# Reading a nanobody interface on a HicB family antitoxin

The target was a type II toxin-antitoxin system HicB family antitoxin from Vampirovibrio sp., possibly a single domain of it.

Target sequence: MSNSNEKNLEYYLALPWSFSIEKKNDAGEYYFARVNELKCFTHGQTADEAMKNIMEALQLHIEASIEDGTPIQEPPKPEEFKGQIAYRTKPEKHYQIAKEANRRNISINKLIDQAVDSVISA

Starting nanobody (VHH) sequence: QVQLVESGGGLVQAGGSLRLSCAASGFSISRKIVAWYRQAPGKEREWVAAIYHPKNVTKYADSVKGRFTISRDNAKNTVYLQMNSLKPEDTAVYYCYVPDEDSYWGQGTQVTVSA

A model of the two together, with the target as the first chain:
Amino acid sequence: MSNSNEKNLEYYLALPWSFSIEKKNDAGEYYFARVNELKCFTHGQTADEAMKNIMEALQLHIEASIEDGTPIQEPPKPEEFKGQIAYRTKPEKHYQIAKEANRRNISINKLIDQAVDSVISA
Amino acid sequence: QVQLVESGGGLVQAGGSLRLSCAASGFSISRKIVAWYRQAPGKEREWVAAIYHPKNVTKYADSVKGRFTISRDNAKNTVYLQMNSLKPEDTAVYYCYVPDEDSYWGQGTQVTVSA
């Protein structure tokens, strides 16, 4: 079975990778960067340098993995998510959530969405 | 227990050479980016050189390019920084750094270059 061009460097670089950049202070000031879906890390003296460096580190990681045949975990795609989340909590908190939703005249789902929005938009 | 230990620092006259070592224990550097940083008195820590795990790709800050060479010996779990044509402005504490989920820093080794 021939797949010579199906998943090459260009394919992987175009995927929606998630990056994190953190200012660190544990041994002097620097920036730490990672590709969230991989064990791929780097650093920089500025946030801009750390971002440039993590893009280069990602390319090197992908090149090495293709060369040696190591599987590359791909970032999740939005279409894989159906919007259904199973939330389990203690009966007392469930009661508190229901009481607050009723006080606001909204559904429990709406209340949870509003709380989550403040976390993921921050 | 994870450690990075730098060695090879000292006092040298301008134009001289030193070789720094960064020995890792408790983990393998063979699949890691390993970098050297330095910090002169009263200045911010700055990047000097790095070596990337696949293909041992090397990168250098402009101020040291052509004078410093970074290398890796996976059998000894050690990274080296060969510093040639040293200048007084290279005077600093030199730190070894490995970015990881729990990033690792060494304690540093002093390099002093006299005029």

Residues are numbered sequentially along each chain, without an antibody numbering scheme. All structures and changes in binding described here came from computation, and none was checked by experiment.

The site on the target had a strand face, including Tyr30, Phe32, Arg34, Phe41, Thr42 and His43, and a helical face running from Asn53 to Glu67. Loop residues such as Ala27, Lys39 and Gln45 bordered them. The starting binder met the strands with CDR1, CDR3 and several framework side chains, and laid CDR2 along the helix. Each round altered the running best, initially this starting design, and was compared with it.

## Round 1: position 33

With glutamine in place of the binder's Ile33, in CDR1, predicted binding was improved. Isoleucine had only rested against the target's Thr42. Glutamine kept that contact and added hydrogen bonds to Thr42, His43 and the backbone of Phe41, suggesting that this patch had polar groups a hydrocarbon could not satisfy.

Elsewhere, the binder's Pro99 reached the target's His43, while its Arg45 lost a hydrogen bond to the Ala27 backbone and its Glu101 lost a salt bridge to Lys39. Gln33 was carried forward.

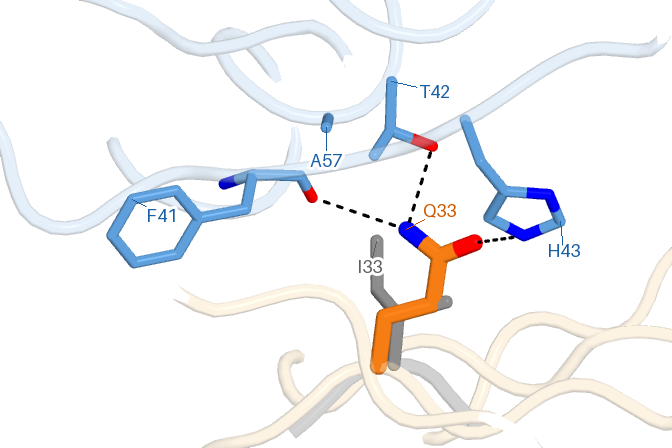
Glutamine in place of Ile33 near Phe41, Thr42 and His43, with the old side chain gray, the new one orange and target residues blue. These views use one predicted model apiece and draw its polar contacts as dashes; the description keeps to bonds found in a majority of the models.

## Round 2: position 99

Leucine in place of Pro99, in CDR3, came out far behind in the prediction. Proline had nestled among the target's Phe32, Phe41, Thr42 and His43, whereas the variant could not be placed reliably on the target. Leucine is also nonpolar, so the loss of proline's compact shape or backbone restraint may have been responsible.

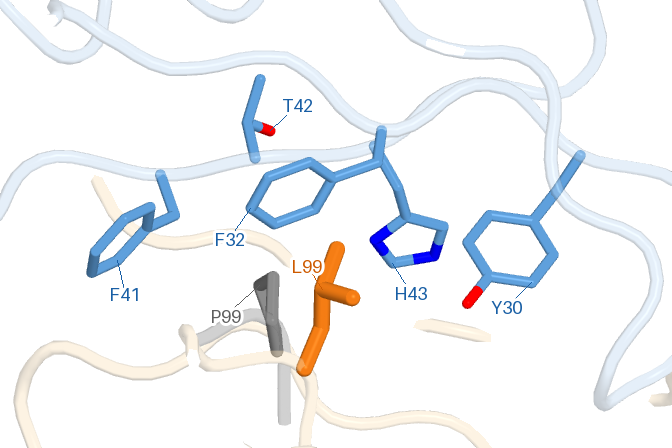
Leucine in place of Pro99, with the target's Phe32, Phe41, Thr42 and His43.

## Round 3: position 103

Aspartate in place of CDR3's Ser103 had a negative predicted effect. Serine had only grazed the target's Phe32. Aspartate formed a salt bridge with the target's Lys24 but also lay near the like-charged Asp26.

The binder's Tyr52 gained a hydrogen bond to Thr42, yet Gln33 lost its bond to His43, Tyr97 left Tyr30, and Glu101 parted from Arg34. Repulsion and these losses probably outweighed the new ion pair.

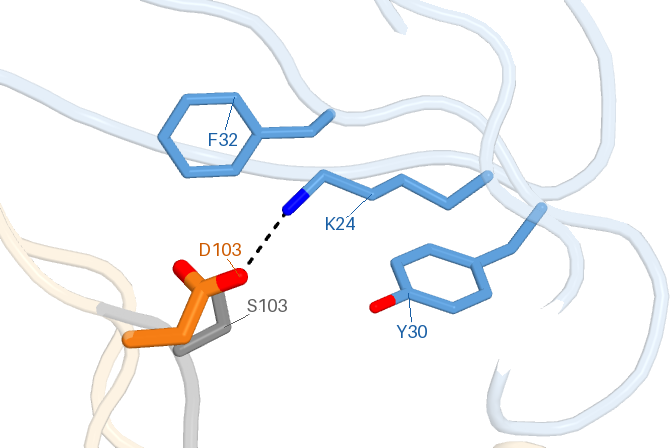
Aspartate in place of Ser103, with the target's Lys24, Tyr30 and Phe32.

## Round 4: positions 52 and 101

Tryptophan in place of Tyr52 in CDR2, together with phenylalanine in place of Glu101 in CDR3, left predicted binding essentially unchanged. Tyrosine had lain on the target's Ala57 and Leu60, and the larger ring extended to Asn53 and Glu56. Phe101 kept the contact with the target's Phe41 and lay against Arg34, giving up the salt bridge to it. A gain and a loss may have cancelled, or both substitutions may have been neutral. Neither was kept.

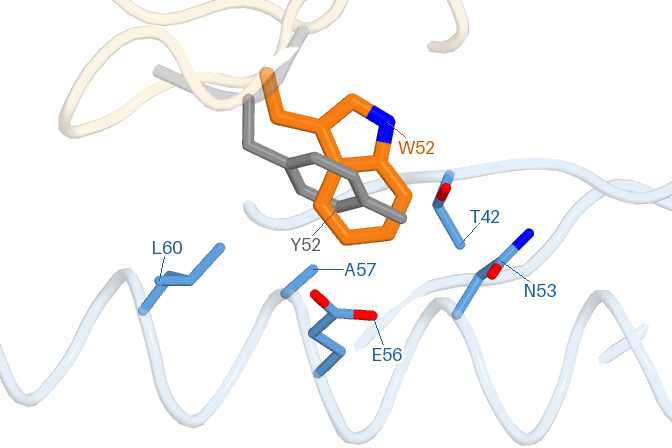
Tryptophan in place of Tyr52, with the target's Asn53, Glu56, Ala57 and Leu60.

## Round 5: positions 54 and 99

The binder received methionine in place of both Pro54 in CDR2 and Pro99 in CDR3, and the modelled interaction got weaker. Met54 stayed on the target's Ala64 but left Leu60, while Met99 retained Phe41 and His43 but left Phe32 and Thr42. Hydrogen bonds from the binder's Gln33 to His43 and Trp105 to Tyr30 also disappeared. Long, flexible side chains seemed to fit less snugly than the rings they replaced.

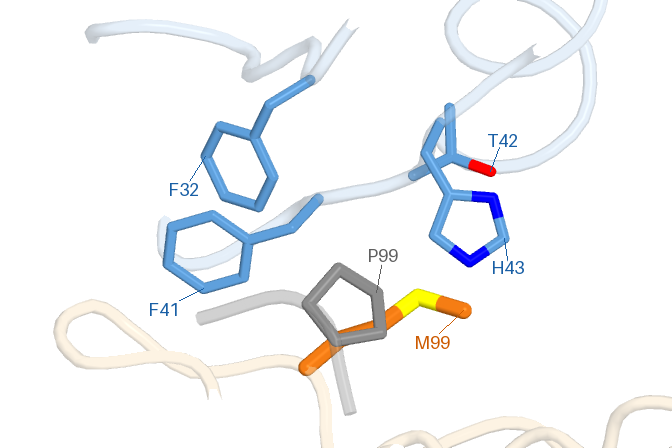
Methionine in place of Pro99, with the target's Phe32, Phe41, Thr42 and His43.

## Round 6: positions 31 and 97

Lysine in place of Arg31 in CDR1 and of Tyr97 in CDR3 sharply reduced predicted binding. Arg31 had scarcely reached the target's Asp68, whereas Tyr97 had packed against Tyr30 and His43. The variant had no dependable bound arrangement. Exchanging an aromatic ring for a charged chain looked the likelier cause, though the pair could not be separated.

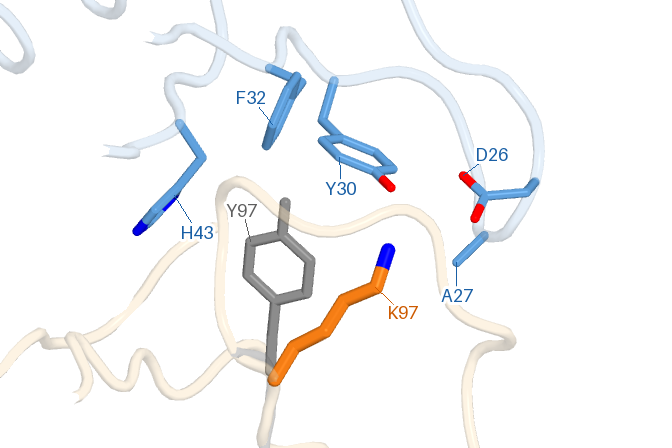
Lysine in place of Tyr97, overlaid on the earlier design's pose, with the target's Tyr30, Phe32 and His43.

## Round 7: positions 52 and 97

Serine in place of Tyr52, combined with tryptophan in place of Tyr97, was far inferior by the score. The tyrosines had rested on the target's helix and strands respectively, and without them the docking became uncertain. Serine may have been too small to cover the target's Ala57 and Leu60, or tryptophan too bulky beside Tyr30 and His43.

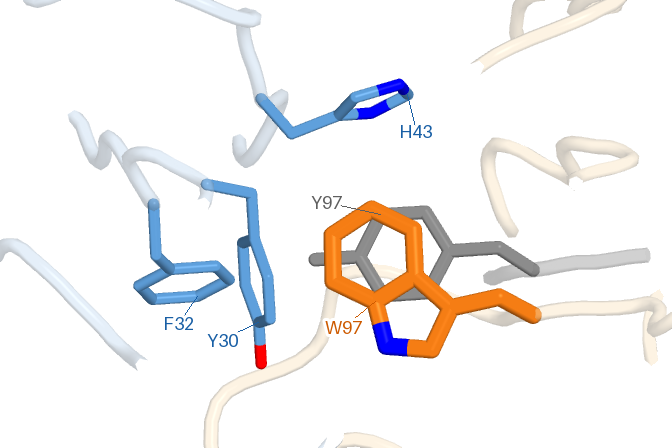
Tryptophan in place of Tyr97, with the target's Tyr30, Phe32 and His43.

## Round 8: positions 31 and 54

Asparagine in place of Arg31, with valine in place of Pro54, came out ahead in the prediction. Asn31 made no lasting contact, giving up arginine's faint approach to the target's Asp68. Val54 sat on the target's Leu60 and Ala64 as proline had, a nonpolar patch suited to a small hydrophobic group. The binder's Gln33 stopped packing against Thr42.

These contacts did not explain the gain. Both substitutions were carried forward with Gln33.

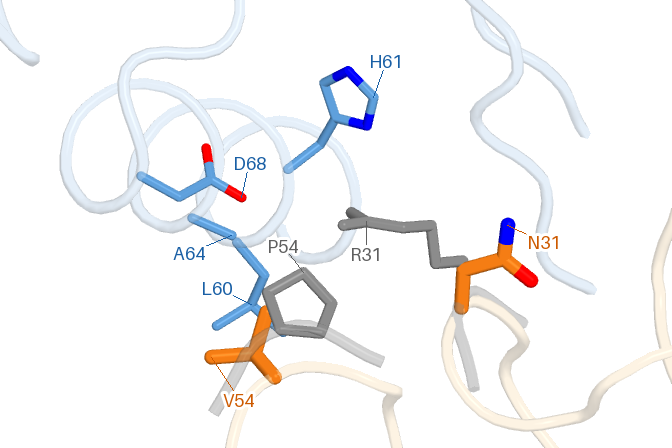
Valine in place of Pro54 and asparagine in place of Arg31, with the target's Leu60, Ala64 and Asp68.

## Round 9: positions 99 and 103

For leucine in place of Pro99 and threonine in place of Ser103, the predicted effect was negative. Leucine touched the same target residues as proline, and threonine, with its extra methyl group, settled against the target's Phe32.

Packing also appeared between the binder's Gln33 and Thr42, Tyr52 and Glu56, and His53 and Ala57. However, Gln33 lost its hydrogen bond to His43, and framework Trp47 lost its packing and backbone hydrogen bond with the target's Gln45. The added packing apparently did not compensate.

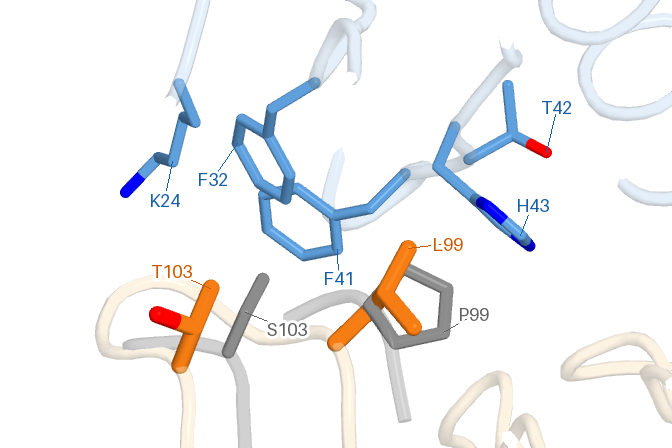
Leucine in place of Pro99 and threonine in place of Ser103, with the target's Phe32, Phe41, Thr42 and His43.

## Round 10: positions 57 and 97

With leucine in place of Val57 in CDR2 and asparagine in place of Tyr97, the modelled interaction got much weaker. Val57 had touched the target's Leu60, but no convincing complex emerged for the variant. Leucine preserved the nonpolar character, so suspicion fell more on asparagine, which lacks a ring to set against the target's Tyr30 and His43.

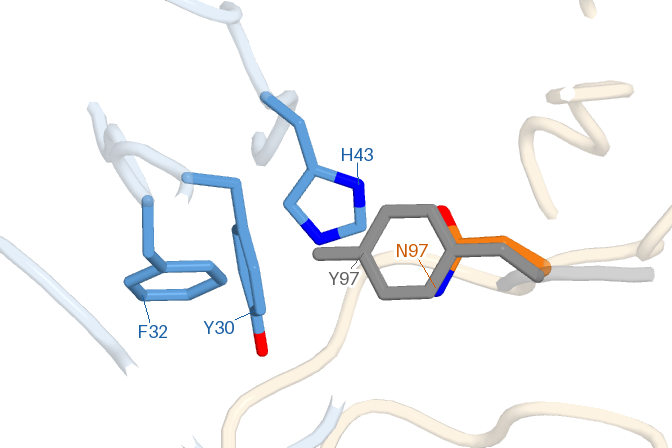
Asparagine in place of Tyr97, with the target's Tyr30, Phe32 and His43.

## Round 11: position 99

Leucine in place of Pro99, now alone in the binder carrying Asn31 and Val54, reduced predicted binding. Unlike in round 2, the complex was well defined, and leucine kept proline's target partners. The surrounding gains and losses matched round 9, including the broken hydrogen bonds to the target's His43 and Gln45. Thr103 was therefore not needed for that rearrangement. Leucine probably shifted the binder slightly, showing how a substitution can keep its own contacts and still disturb others.

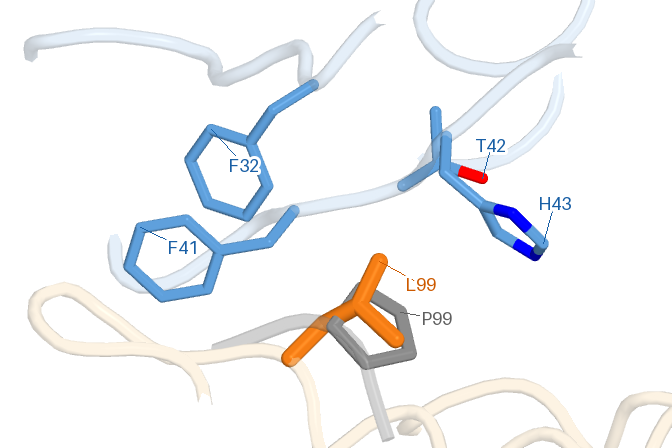
Leucine in place of Pro99, with the target's Phe32, Phe41, Thr42 and His43.

## Round 12: positions 54 and 99

Leucine in place of Val54 and aspartate in place of Pro99 put the design well behind in the prediction. Its position on the target was unresolved, so no new contacts could be read. A carboxylate would plausibly be costly in proline's niche by the target's Phe32 and Phe41, and the longer leucine may also have fitted poorly at Leu60 and Ala64.

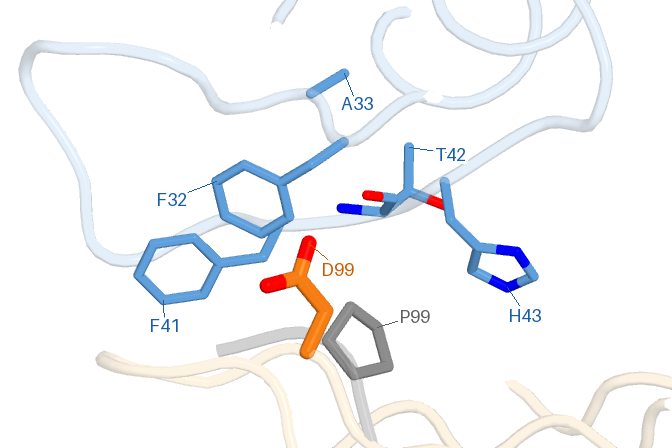
Aspartate in place of Pro99, overlaid on the earlier design's pose, with the target's Phe32, Phe41, Thr42 and His43.

## Round 13: positions 97 and 99

Asparagine in place of Tyr97, paired with histidine in place of Pro99, had a strongly negative predicted effect. The original residues had jointly covered the target's strand face from Tyr30 to His43. With more polar groups at both positions, no trustworthy binding mode was found, consistent with this surface preferring close, largely nonpolar packing.

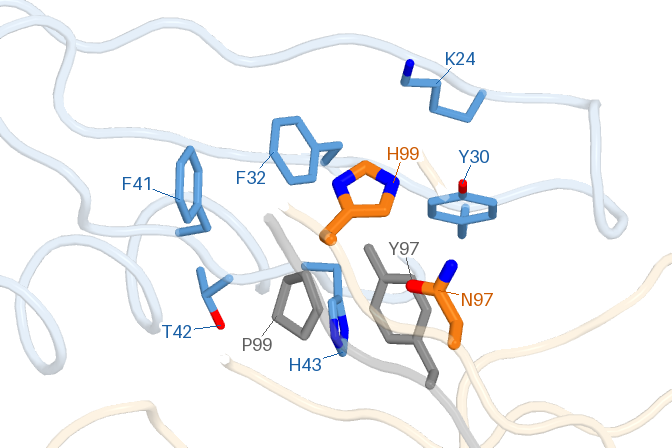
Histidine in place of Pro99 and asparagine in place of Tyr97, with the target's Tyr30, Phe32, Phe41 and His43.

## Round 14: positions 33 and 52

Threonine in place of Gln33, along with phenylalanine in place of Tyr52, was inferior by the score. Thr33 hydrogen-bonded to the target's Phe41 backbone but lacked glutamine's bonds to Thr42 and His43. Phe52 kept Ala57 and Leu60 and added Glu56. The binder's His53 reached His61, while Pro99 slipped off His43.

Because the packing at position 52 survived, threonine's short reach seemed the likelier problem, although the missing tyrosine hydroxyl could have contributed.

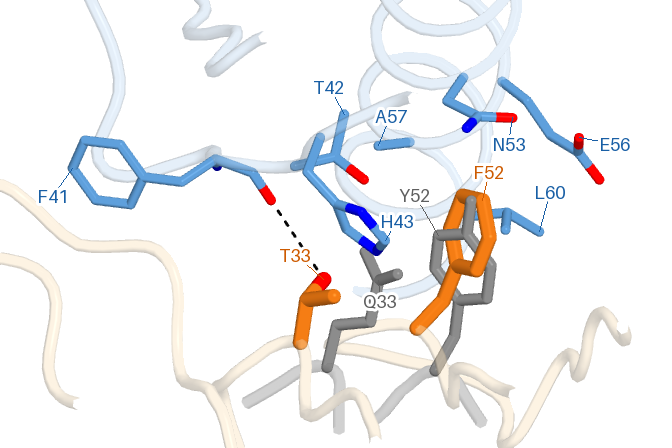
Phenylalanine in place of Tyr52 and threonine in place of Gln33, with the target's Phe41, Thr42, His43, Ala57 and Leu60.

## Round 15: position 97

Methionine in place of Tyr97 greatly reduced predicted binding. It still touched the target's His43 but no longer reached Tyr30. The binder's Val54 also left Leu60, while Gln33 regained packing against Thr42. This isolated substitution showed that position 97 mattered in its own right, and suggested that a flexible hydrophobic chain could not stand in for tyrosine's flat ring.

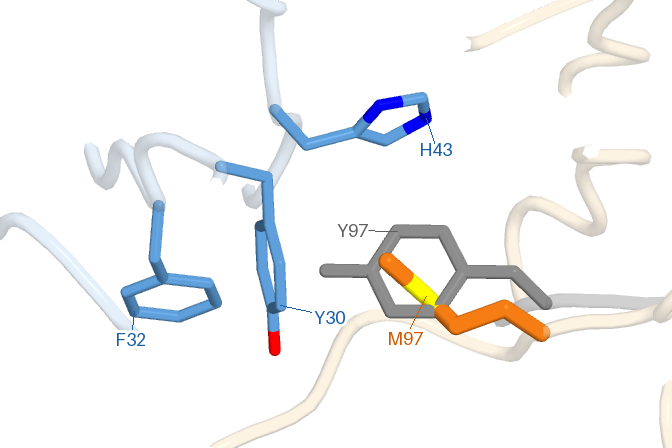
Methionine in place of Tyr97, with the target's Tyr30, Phe32 and His43.

## Round 16: positions 52 and 54

When the binder took leucine in place of both Tyr52 and Val54, the modelled interaction became far weaker. Leu52 held the target's Leu60 but lost Ala57, and Leu54 held Ala64 but lost Leu60. The backbone hydrogen bond between the binder's Trp47 and the target's Gln45 also went. Both new residues were hydrophobic, so a poorer match to the helix's shape was the probable explanation.

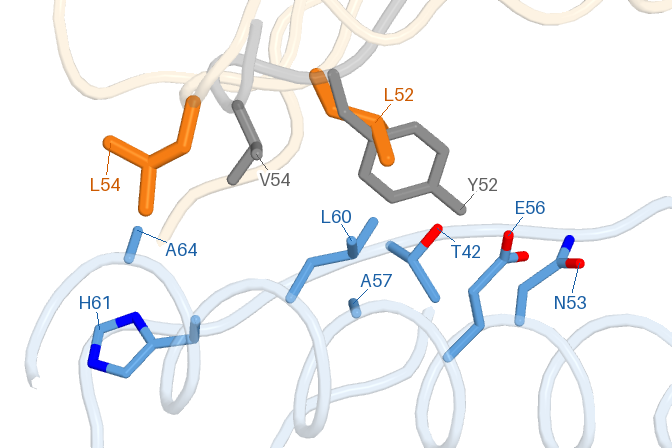
Leucine in place of Tyr52 and Val54, with the target's Ala57, Leu60 and Ala64.

## Round 17: positions 52 and 59

Leucine in place of Tyr52 and isoleucine in place of Lys59, both in CDR2, came out a long way behind in the prediction. Lys59 had made a hydrogen bond to the target's Asn53 and a salt bridge to Glu56, neither possible for an isoleucine side chain. With the ring over Ala57 and Leu60 also removed, the variant found no reliable placement. Either loss could have been responsible.

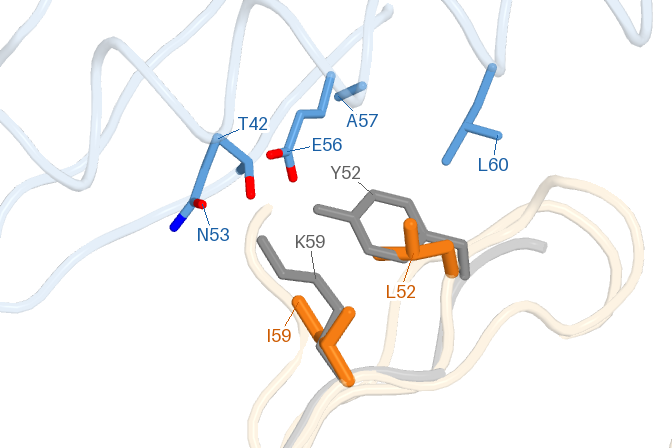
Isoleucine in place of Lys59 and leucine in place of Tyr52, overlaid on the earlier design's pose, with the target's Asn53, Glu56, Ala57 and Leu60.

## Round 18: positions 33 and 100

Glutamate in place of Gln33, together with tryptophan in place of Asp100 in CDR3, had a positive predicted effect. Glutamate, similar in length to glutamine, preserved the hydrogen bonds to the target's Thr42 and His43 and packed against Thr42. Asp100 had merely skimmed the target's Phe32 and Phe41, whereas tryptophan lay against Phe41 and Lys39. Its broad ring would suit both an aromatic neighbour and lysine's hydrocarbon stem.

On the helix, the binder's Tyr52 reached Glu56, and His53 packed against Ala57 and hydrogen-bonded to His61. The binder's Glu101 lost its salt bridge with Arg34. Both substitutions were carried forward, though their separate contributions remained unknown.

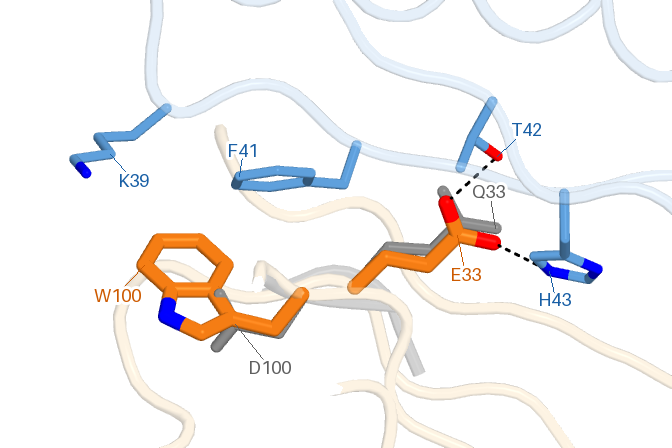
Glutamate in place of Gln33 and tryptophan in place of Asp100, with the target's Lys39, Phe41, Thr42 and His43.

## Round 19: positions 53 and 59

With tyrosine in place of His53 and leucine in place of Lys59, both in CDR2, predicted binding was heavily reduced. His53 had engaged the target's Ala57 and His61, and Lys59 had bonded to Asn53 and Glu56. The variant's bound orientation was uncertain. Tyrosine may have been too large, leucine may have left Glu56 without a partner, or both.

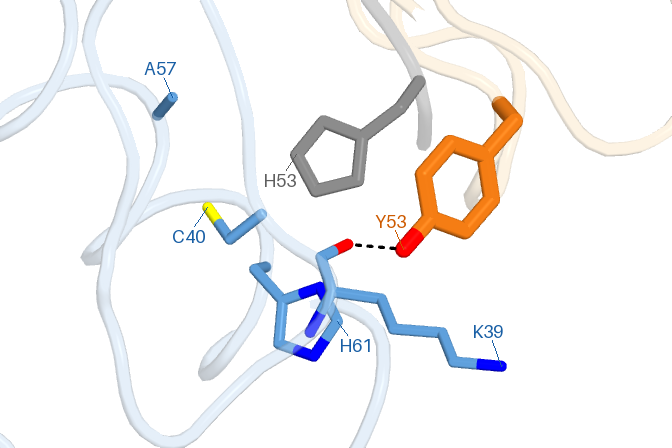
Tyrosine in place of His53, with the target's Ala57 and His61.

## What the predictions favor against this target

The best design overall came from round 18 and carried Asn31, Glu33, Val54 and Trp100. Its predicted binding was far better than that of the starting design, and its interface was modelled with confidence.

Final sequence: QVQLVESGGGLVQAGGSLRLSCAASGFSISNKEVAWYRQAPGKEREWVAAIYHVKNVTKYADSVKGRFTISRDNAKNTVYLQMNSLKPEDTAVYYCYVPWEDSYWGQGTQVTVSA

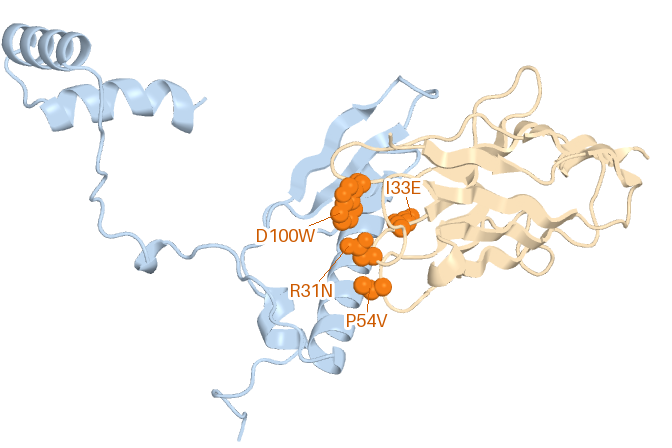
The final complex, with the target pale blue, the binder pale orange and side chains that differ from the start as orange spheres.

On the strand face, the predictions favored tyrosine at binder position 97 against the target's Tyr30 and His43, and proline at 99 among Phe32, Phe41, Thr42 and His43. Position 33 did best with a polar side chain long enough to hydrogen-bond to Thr42 and His43. Tryptophan at 100 covered Lys39 and Phe41, although it was tested only alongside Glu33. The binder's Glu101 paired with Lys39 in the final model, and its unaltered framework residues Tyr37, Arg45, Trp47 and Trp105 supported the contact at His43, Ala27, Gln45 and Tyr30.

On the helix, the favored pattern was an aromatic ring at binder position 52, compact nonpolar residues at 54 and 57 around the target's Leu60, and histidine at 53 beside His61. The binder's Lys55 paired with Glu63 and Glu67, and Lys59 with Glu56. This pattern was less certain, since it rested on paired substitutions and modelled contacts.

The predictions argued against replacing the binder's Tyr97 or Pro99 and against aspartate at 103 near the target's Asp26. More tentatively, they disfavored losing the ring at 52, lengthening the side chain at 54, or making 59 hydrophobic.